# Side-chain swaps in a nanobody against an ATP-cone protein

A helical valine stood out on the target, an ATP-cone domain-containing protein from the Microgenomates group. The framework of the starting nanobody packed around it and hydrogen-bonded to its backbone, while the CDR loops met nearby acidic residues and lysines. All structures and binding changes described here were predicted by computation, not observed in experiments.

Target sequence: MEIQVRKRDGNLEPWSYDKLVAAIGKAGIPVQEAEEIASSVQSWAQQSAVDGNIDSTQIRDKVIEALKSQFPSESRNFETYKKE

Starting nanobody: QVQLVESGGGLVQAGGSLRLSCAASGFTGPIQLMGWYRQAPGKQRELVAAIFSNGDTEYADFVEGRFTISRGNAKNTVYLQMNSLSVEDTAVYYCATYATDSSGRPKRYWGQGTQVTVSS

The two are predicted to dock like this:
Amino acid sequence: MEIQVRKRDGNLEPWSYDKLVAAIGKAGIPVQEAEEIASSVQSWAQQSAVDGNIDSTQIRDKVIEALKSQFPSESRNFETYKKE
Amino acid sequence: QVQLVESGGGLVQAGGSLRLSCAASGFTGPIQLMGWYRQAPGKQRELVAAIFSNGDTEYADFVEGRFTISRGNAKNTVYLQMNSLSVEDTAVYYCATYATDSSGRPKRYWGQGTQVTVSS
């Protein structure tokens, strides 16, 4: 199933695994861990999308949730990034 | 066969500049992302900069303002312009991209790396 991401301005963009990996990596997460988190978030998004759509804020919140147990400092860094 | 070839690394004084290049070949489909990662001794590989097929860029927090990633005109080439270098930028820099493997699954591909050494 192809997922569309609903941005805050209402525009849709296609789901991009590699964009998510890069966004997590900005916070200082090593690339292997960023890929594992992105894969977990992608699986969640596929089950949670409504009519193939998921909000970018939901994705952000899910990433923060996944980071808190393993990367508490980095999760706070990620929380300070501007939302897309 | 997928190949990523880096060049442009070397020794540079603190405050100096380097330009890294990466040429990608052997891809049969569209390349969605090309980017740069680095690995300093004793550390894990971390993002430096990425550029996507639509032109969007991402930079790691430590980079903002000093490095610029750009795409070349031909041959799936990306550049990393590195300015205001400090000794903390010393690392092996790897070119990376995503492409689908033979089984149709997305896979990240790595170059062999180019050493950047910044002296004080």
């Amino acid at each position: 199933m192809e997922i569309q991401v609903r941005k805050r301005d209402g525009n849709l963009e296609p789901w991009s695994y590699d964009k998510l990996v890069a966004a997590i990596g900005k916070a200082g997460i090593p690339v292997q861990e960023a890929e594992e988190i992105a894969s977990s978030v992608q699986s969640w998004a596929q089950q949670s999308a409504v009519d193939g759509n998921i909000d970018s804020t939901q994705i952000r919140d899910k990433v923060i949730e996944a980071l808190k147990s393993q990367f508490p400092s980095e999760s706070r860094n990620f929380e300070t990034y501007k939302k897309e | 066969q997928v190949q990523l070839v880096e060049s442009g690394g070397g020794l540079v004084q603190a405050g100096g500049s380097l330009r890294l290049s990466c040429a990608a070949s052997g891809f049969t489909g569209p390349i969605q992302l090309m980017g740069w990662y680095r690995q300093a001794p004793g550390k894990q590989r971390e993002l430096v900069a990425a550029i996507f097929s639509n032109g969007d860029t991402e930079y790691a927090d430590f980079v903002e303002g000093r490095f610029t990633i750009s795409r070349g005109n031909a041959k799936n080439t990306v550049y990393l312009q590195m300015n205001s270098l400090s000794v903390e930028d010393t690392a092996v820099y790897y070119c990376a991209t995503y492409a689908t493997d033979s089984s149709g699954r997305p896979k990240r591909y790595w170059g062999q790396g180019t050493q950047v050494t910044v002296s004080s």

Residues are numbered sequentially along each chain, not by an antibody scheme. Each variant was made from the best design at that point, called the parent.

## 1. R108K

Binder Arg108, in CDR3, formed a salt bridge with target Glu35. The predicted effect of R108K on binding was detrimental, and the swap was dropped. The variant could not be placed reliably on the target. Since lysine keeps the charge, arginine's reach or hydrogen-bonding geometry may have mattered in this particular parent.

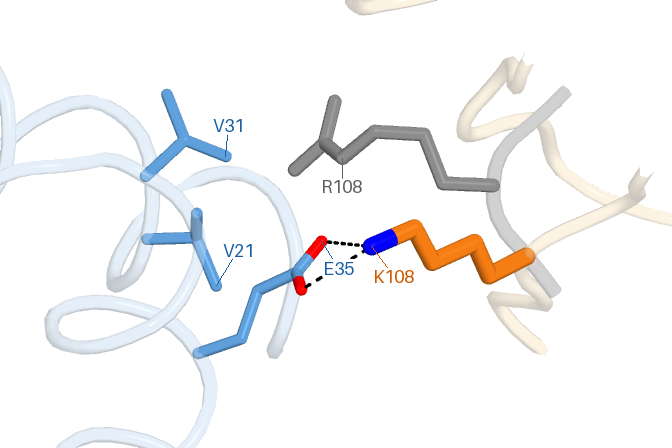
R108K near target Val21, Val31 and Glu35, with the old side chain gray, the new one orange and target residues blue. Here and below, any dashes link polar atoms that lie close in one sampled model; the text goes by what most predictions agree on, which may be fewer bonds.

## 2. E58A

Binder Glu58, in CDR2, lay against target Lys26 and paired with its charge. Under E58A, predicted affinity moved downward, so the parent stayed. No dependable binding mode emerged. Alanine offers neither charge and length, and either loss could have contributed.

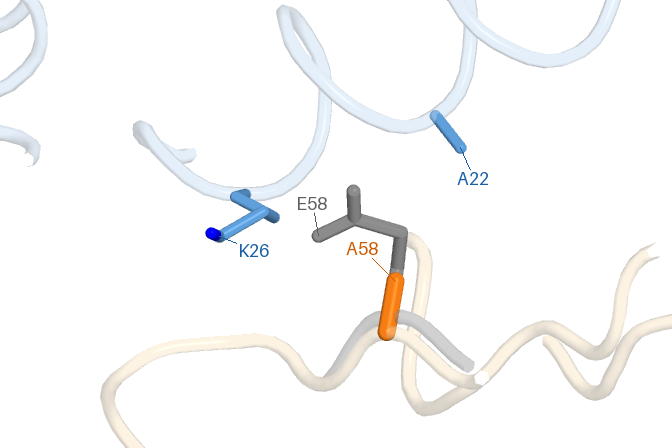
E58A overlaid on the parent's pose, beside target Ala22 and Lys26.

## 3. N54S

Binder Asn54, in CDR2, only grazed target Lys19. In a word, the prediction for N54S was worse, and asparagine was retained. The variant's placement was uncertain, and so marginal a contact did not explain the loss.

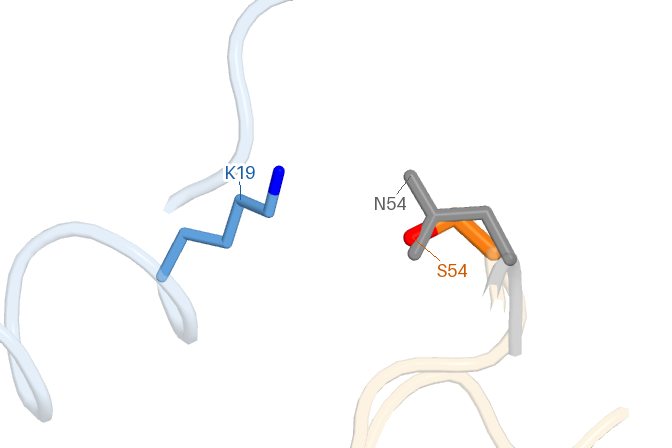
N54S overlaid on the parent's pose, beside target Lys19.

## 4. L33R

Binder Leu33, in CDR1, rested against target Asp18. With L33R, the variant ranked below the parent in predicted binding and was set aside. It had no well-defined position on the target. Although arginine complements aspartate in charge, it may have fitted poorly here or been repelled by neighboring target Lys19.

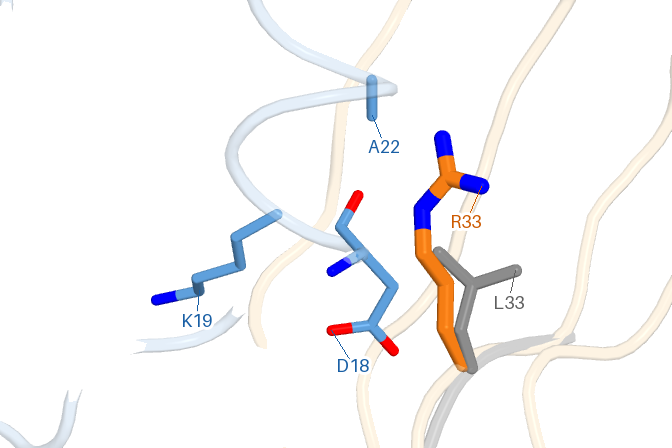
L33R overlaid on the parent's pose, with target Asp18, Lys19 and Ala22.

## 5. P106R

Binder Pro106, in CDR3, had no consistent contact with the target. With P106R, modelled association improved greatly, and this variant became the parent.

Arg106 packed against target Tyr17 and Asp18 and formed a salt bridge with the latter. A long, positive side chain probably suited this patch because it could both cover the surface and pair with the acid. Elsewhere, target Lys26 gained packing from binder Asp61 but lost its contacts with binder Leu47 and Glu58, including the salt bridge.

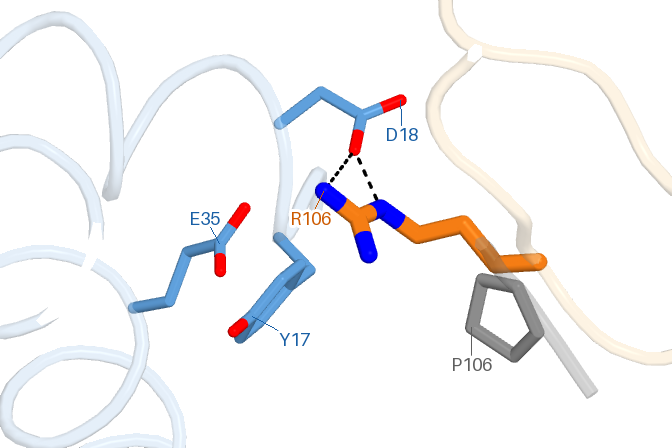
P106R with target Tyr17, Asp18 and Glu35.

## 6. Q32N

Binder Gln32, in CDR1, made no lasting target contact. Introducing Q32N left predicted affinity essentially unchanged, and the swap was not kept. Asn32 brushed target Asp18, apparently too lightly to matter.

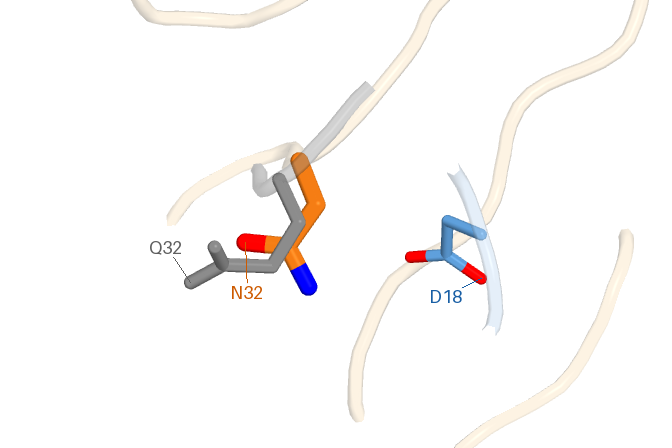
Q32N beside target Asp18.

## 7. E58L and S103G

Binder Glu58 now lay against target Ala22, while Ser103, in CDR3, had no regular partner. The computed effect of E58L with S103G was about neutral, so the parent remained.

Leu58 packed against target Ala22 and Lys26, and Gly103 stayed unengaged. Binder Asp61 gained a salt bridge to target Lys26, while binder Asp56 lost one to target Lys19. These changes may have offset each other, and position 58 seemed not to need its charge in this parent.

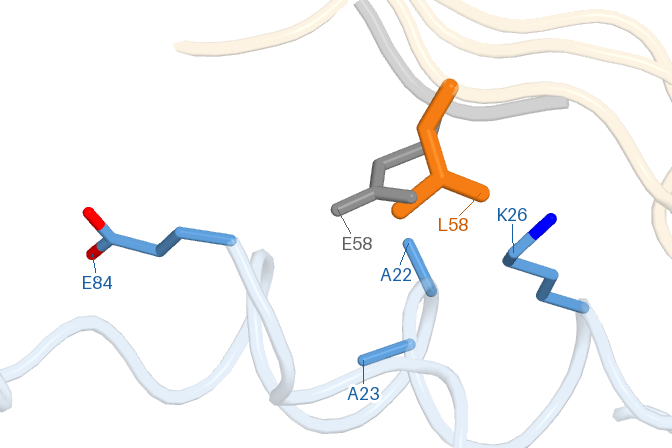
E58L with target Ala22, Ala23, Lys26 and Glu84.

## 8. R106L

Binder Arg106 lay against target Tyr17 and Asp18, forming an ion pair with the aspartate. Under R106L, predicted affinity fell sharply, and arginine stayed. No convincing complex was obtained. Leucine is shorter and uncharged, which suggested that hydrophobic bulk alone was insufficient here.

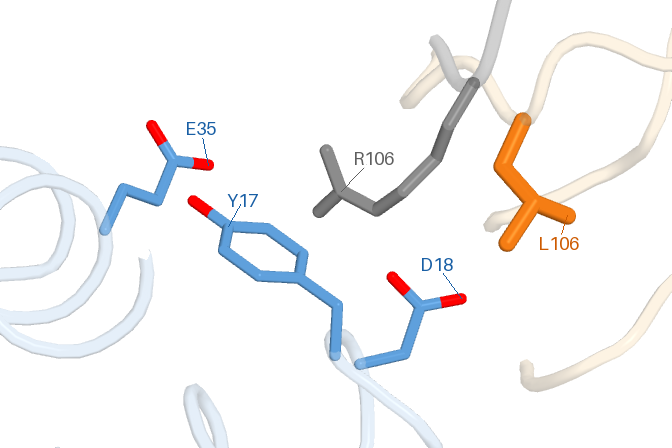
R106L overlaid on the parent's pose, with target Tyr17, Asp18 and Glu35.

## 9. T100K and R108K

In the binder's CDR3, Thr100 had no stable contact, while Arg108 packed against target Glu35 and formed a salt bridge with it. The prediction for T100K with R108K was, in a word, better, and both swaps were carried forward.

Lys108 preserved the salt bridge, Lys100 found no steady partner, and binder Leu33 lost contact with target Asp18. These contacts did not explain the gain. Added positive charge might have suited the nearby acidic residues, but T100K was not tested alone, and R108K had been unfavorable in the starting design.

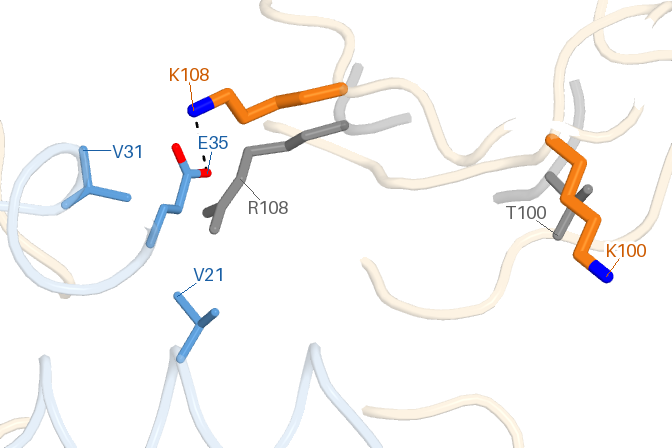
T100K and R108K with target Val21, Val31 and Glu35.

## 10. P30S

Binder Pro30, in CDR1, had no persistent target contact. With P30S, the variant ranked alongside the parent in predicted binding and was not adopted. Serine was equally unengaged, consistent with a position outside the interface.

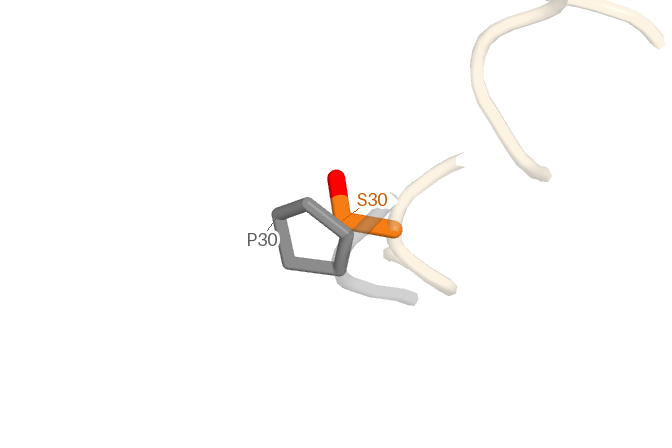
P30S in the binder, with no target residue near enough to draw.

## 11. N54S and R106N

Binder Asn54 skimmed target Lys19, and binder Arg106 contacted target Tyr17 and Asp18, pairing with the acid. With N54S and R106N, modelled association deteriorated severely, and neither swap was kept. The complex could not be modelled with confidence. Losing arginine's charge and reach was a plausible cause, although N54S had also been unfavorable alone.

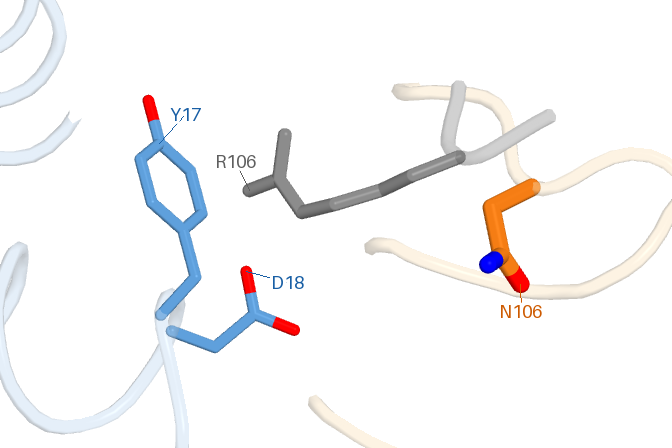
R106N overlaid on the parent's pose, with target Tyr17 and Asp18.

## 12. Y98I

Binder Tyr98, in CDR3, hydrogen-bonded to target Glu35. Introducing Y98I increased predicted affinity, making this variant the parent.

Ile98 packed against target Asp18, while binder Trp110 lost contact with target Val31. The smaller, branched side chain may have fitted more easily against the helix. The hydroxyl was perhaps dispensable because binder Lys108 still paired with target Glu35.

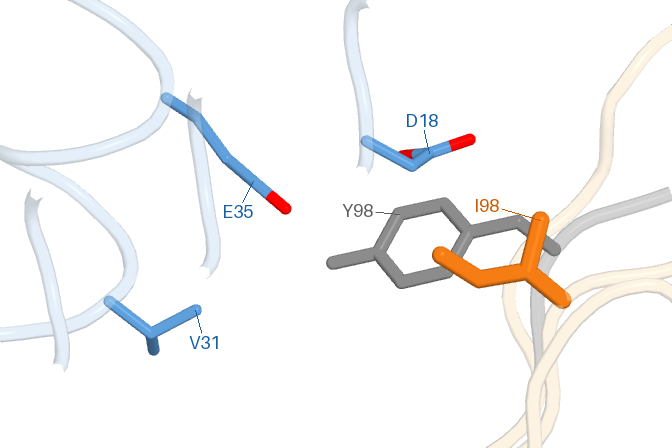
Y98I with target Asp18, Val31 and Glu35.

## 13. R106P and K108R

Binder Arg106 rested on target Tyr17 and paired with target Asp18, while binder Lys108 paired with target Glu35. The predicted effect of R106P with K108R, both returns to starting residues, was detrimental, and the parent stood.

Arg108 kept the salt bridge and binder Trp110 regained target Val31, but Pro106 made no lasting contact. The lost interactions at position 106 were the likelier cause.

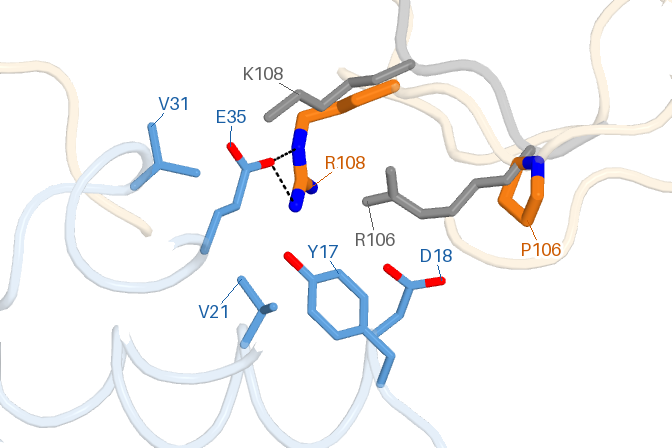
R106P and K108R with target Tyr17, Asp18, Val21, Val31 and Glu35.

## 14. F52Y and Y59R

In the binder's CDR2, Phe52 lay across target Asp18 and Lys19, and Tyr59 lightly touched target Lys26. Under F52Y and Y59R, computed affinity moved downward, and both were discarded.

Tyr52 contacted only target Lys19, Arg59 still just grazed target Lys26, and binder Glu58 lost its packing against target Ala22. The added hydroxyl may have shifted the ring, or arginine may have been unwelcome beside a lysine. The variant did not separate these possibilities.

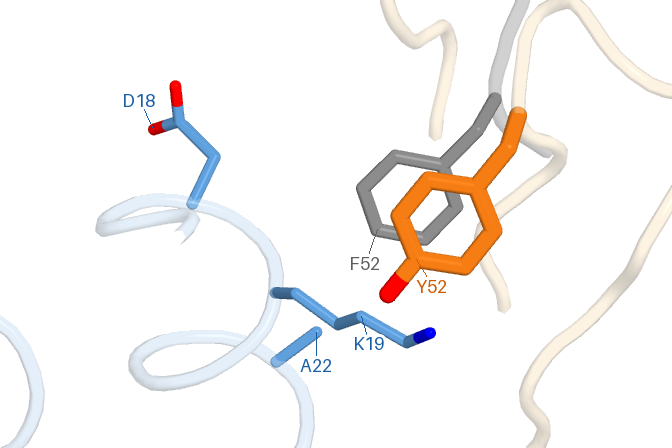
F52Y with target Asp18, Lys19 and Ala22.

## 15. R106L and K108R

The parent's Arg106 engaged target Tyr17 and Asp18, and its Lys108 engaged target Glu35. With R106L and K108R, the variant ranked far below the parent in predicted binding and was dropped. Its position on the target was unresolved. Arginine at 108 apparently could not compensate for leucine at 106.

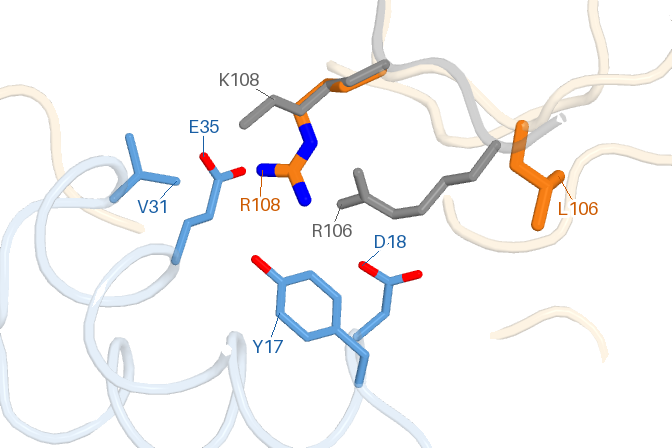
R106L and K108R overlaid on the parent's pose, with target Tyr17, Asp18, Val31 and Glu35.

## 16. K108R

Binder Lys108 formed a salt bridge with target Glu35. With K108R alone, modelled association seemed to hold, and the parent kept lysine.

Arg108 maintained the bridge, binder Arg106 gained one to the same glutamate, and binder Trp110 again met target Val31, all without clear benefit. Either basic residue appeared adequate in this parent, which pointed to position 106 as the source of the losses in variants 13 and 15.

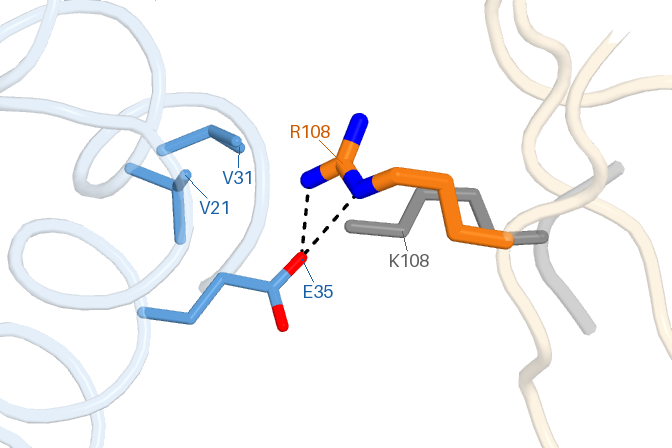
K108R with target Val21, Val31 and Glu35.

## 17. R106N

Binder Arg106 packed against target Tyr17 and bridged to target Asp18. Introducing R106N alone greatly decreased predicted affinity, and the parent was retained. No reliable pose was found. A short, neutral amide presumably could not replace arginine's reach and charge.

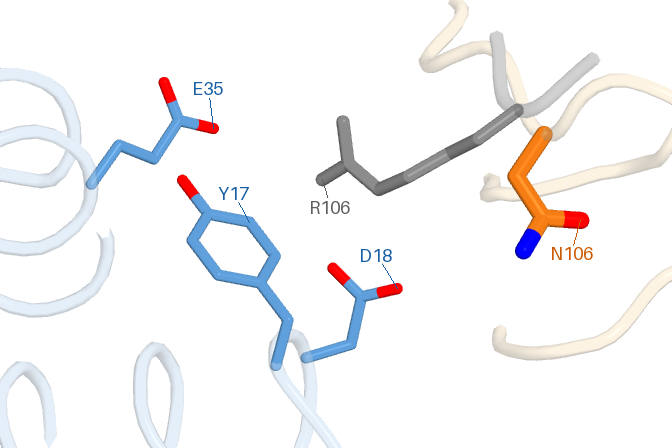
R106N overlaid on the parent's pose, with target Tyr17, Asp18 and Glu35.

## The resulting design and the target's preferences

The best design was variant 12, carrying Y98I, T100K, P106R and R108K, all in CDR3. Its predicted binding was far better than that of the starting nanobody, and its interface was modelled with confidence.

Final sequence: QVQLVESGGGLVQAGGSLRLSCAASGFTGPIQLMGWYRQAPGKQRELVAAIFSNGDTEYADFVEGRFTISRGNAKNTVYLQMNSLSVEDTAVYYCATIAKDSSGRRKKYWGQGTQVTVSS

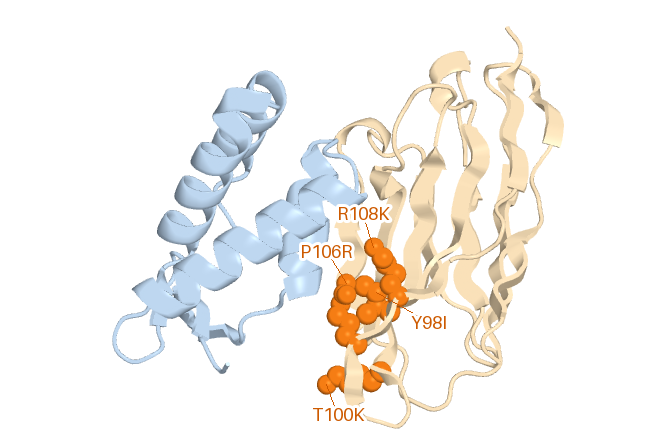
The whole final complex, with the target pale blue, the binder pale orange and side chains that differ from the start as orange spheres.

Above all, the predictions favored arginine at binder position 106, lying against target Tyr17 and pairing with Asp18. They preferred isoleucine to tyrosine at 98, also against target Asp18. A basic residue at 108 paired with target Glu35: arginine was preferred at the start, but lysine served about equally in the final background.

The framework contacts were not tested by swaps. Binder Tyr37 and Arg45 held target Val31, binder Gln44 met target Pro30, binder Leu47 covered target Ala22 and Gly25, and binder Asp61 hydrogen-bonded to target Tyr81 and the Lys26 backbone. In CDR2, Phe52 covered target Asp18 and Lys19, and position 58 appeared to accept glutamate or leucine against target Ala22.

The predictions argued against L33R, N54S, E58A and the F52Y and Y59R pair, each in the parent tested. Most consistently, they disfavored giving up binder Arg106, whether for proline, leucine or asparagine.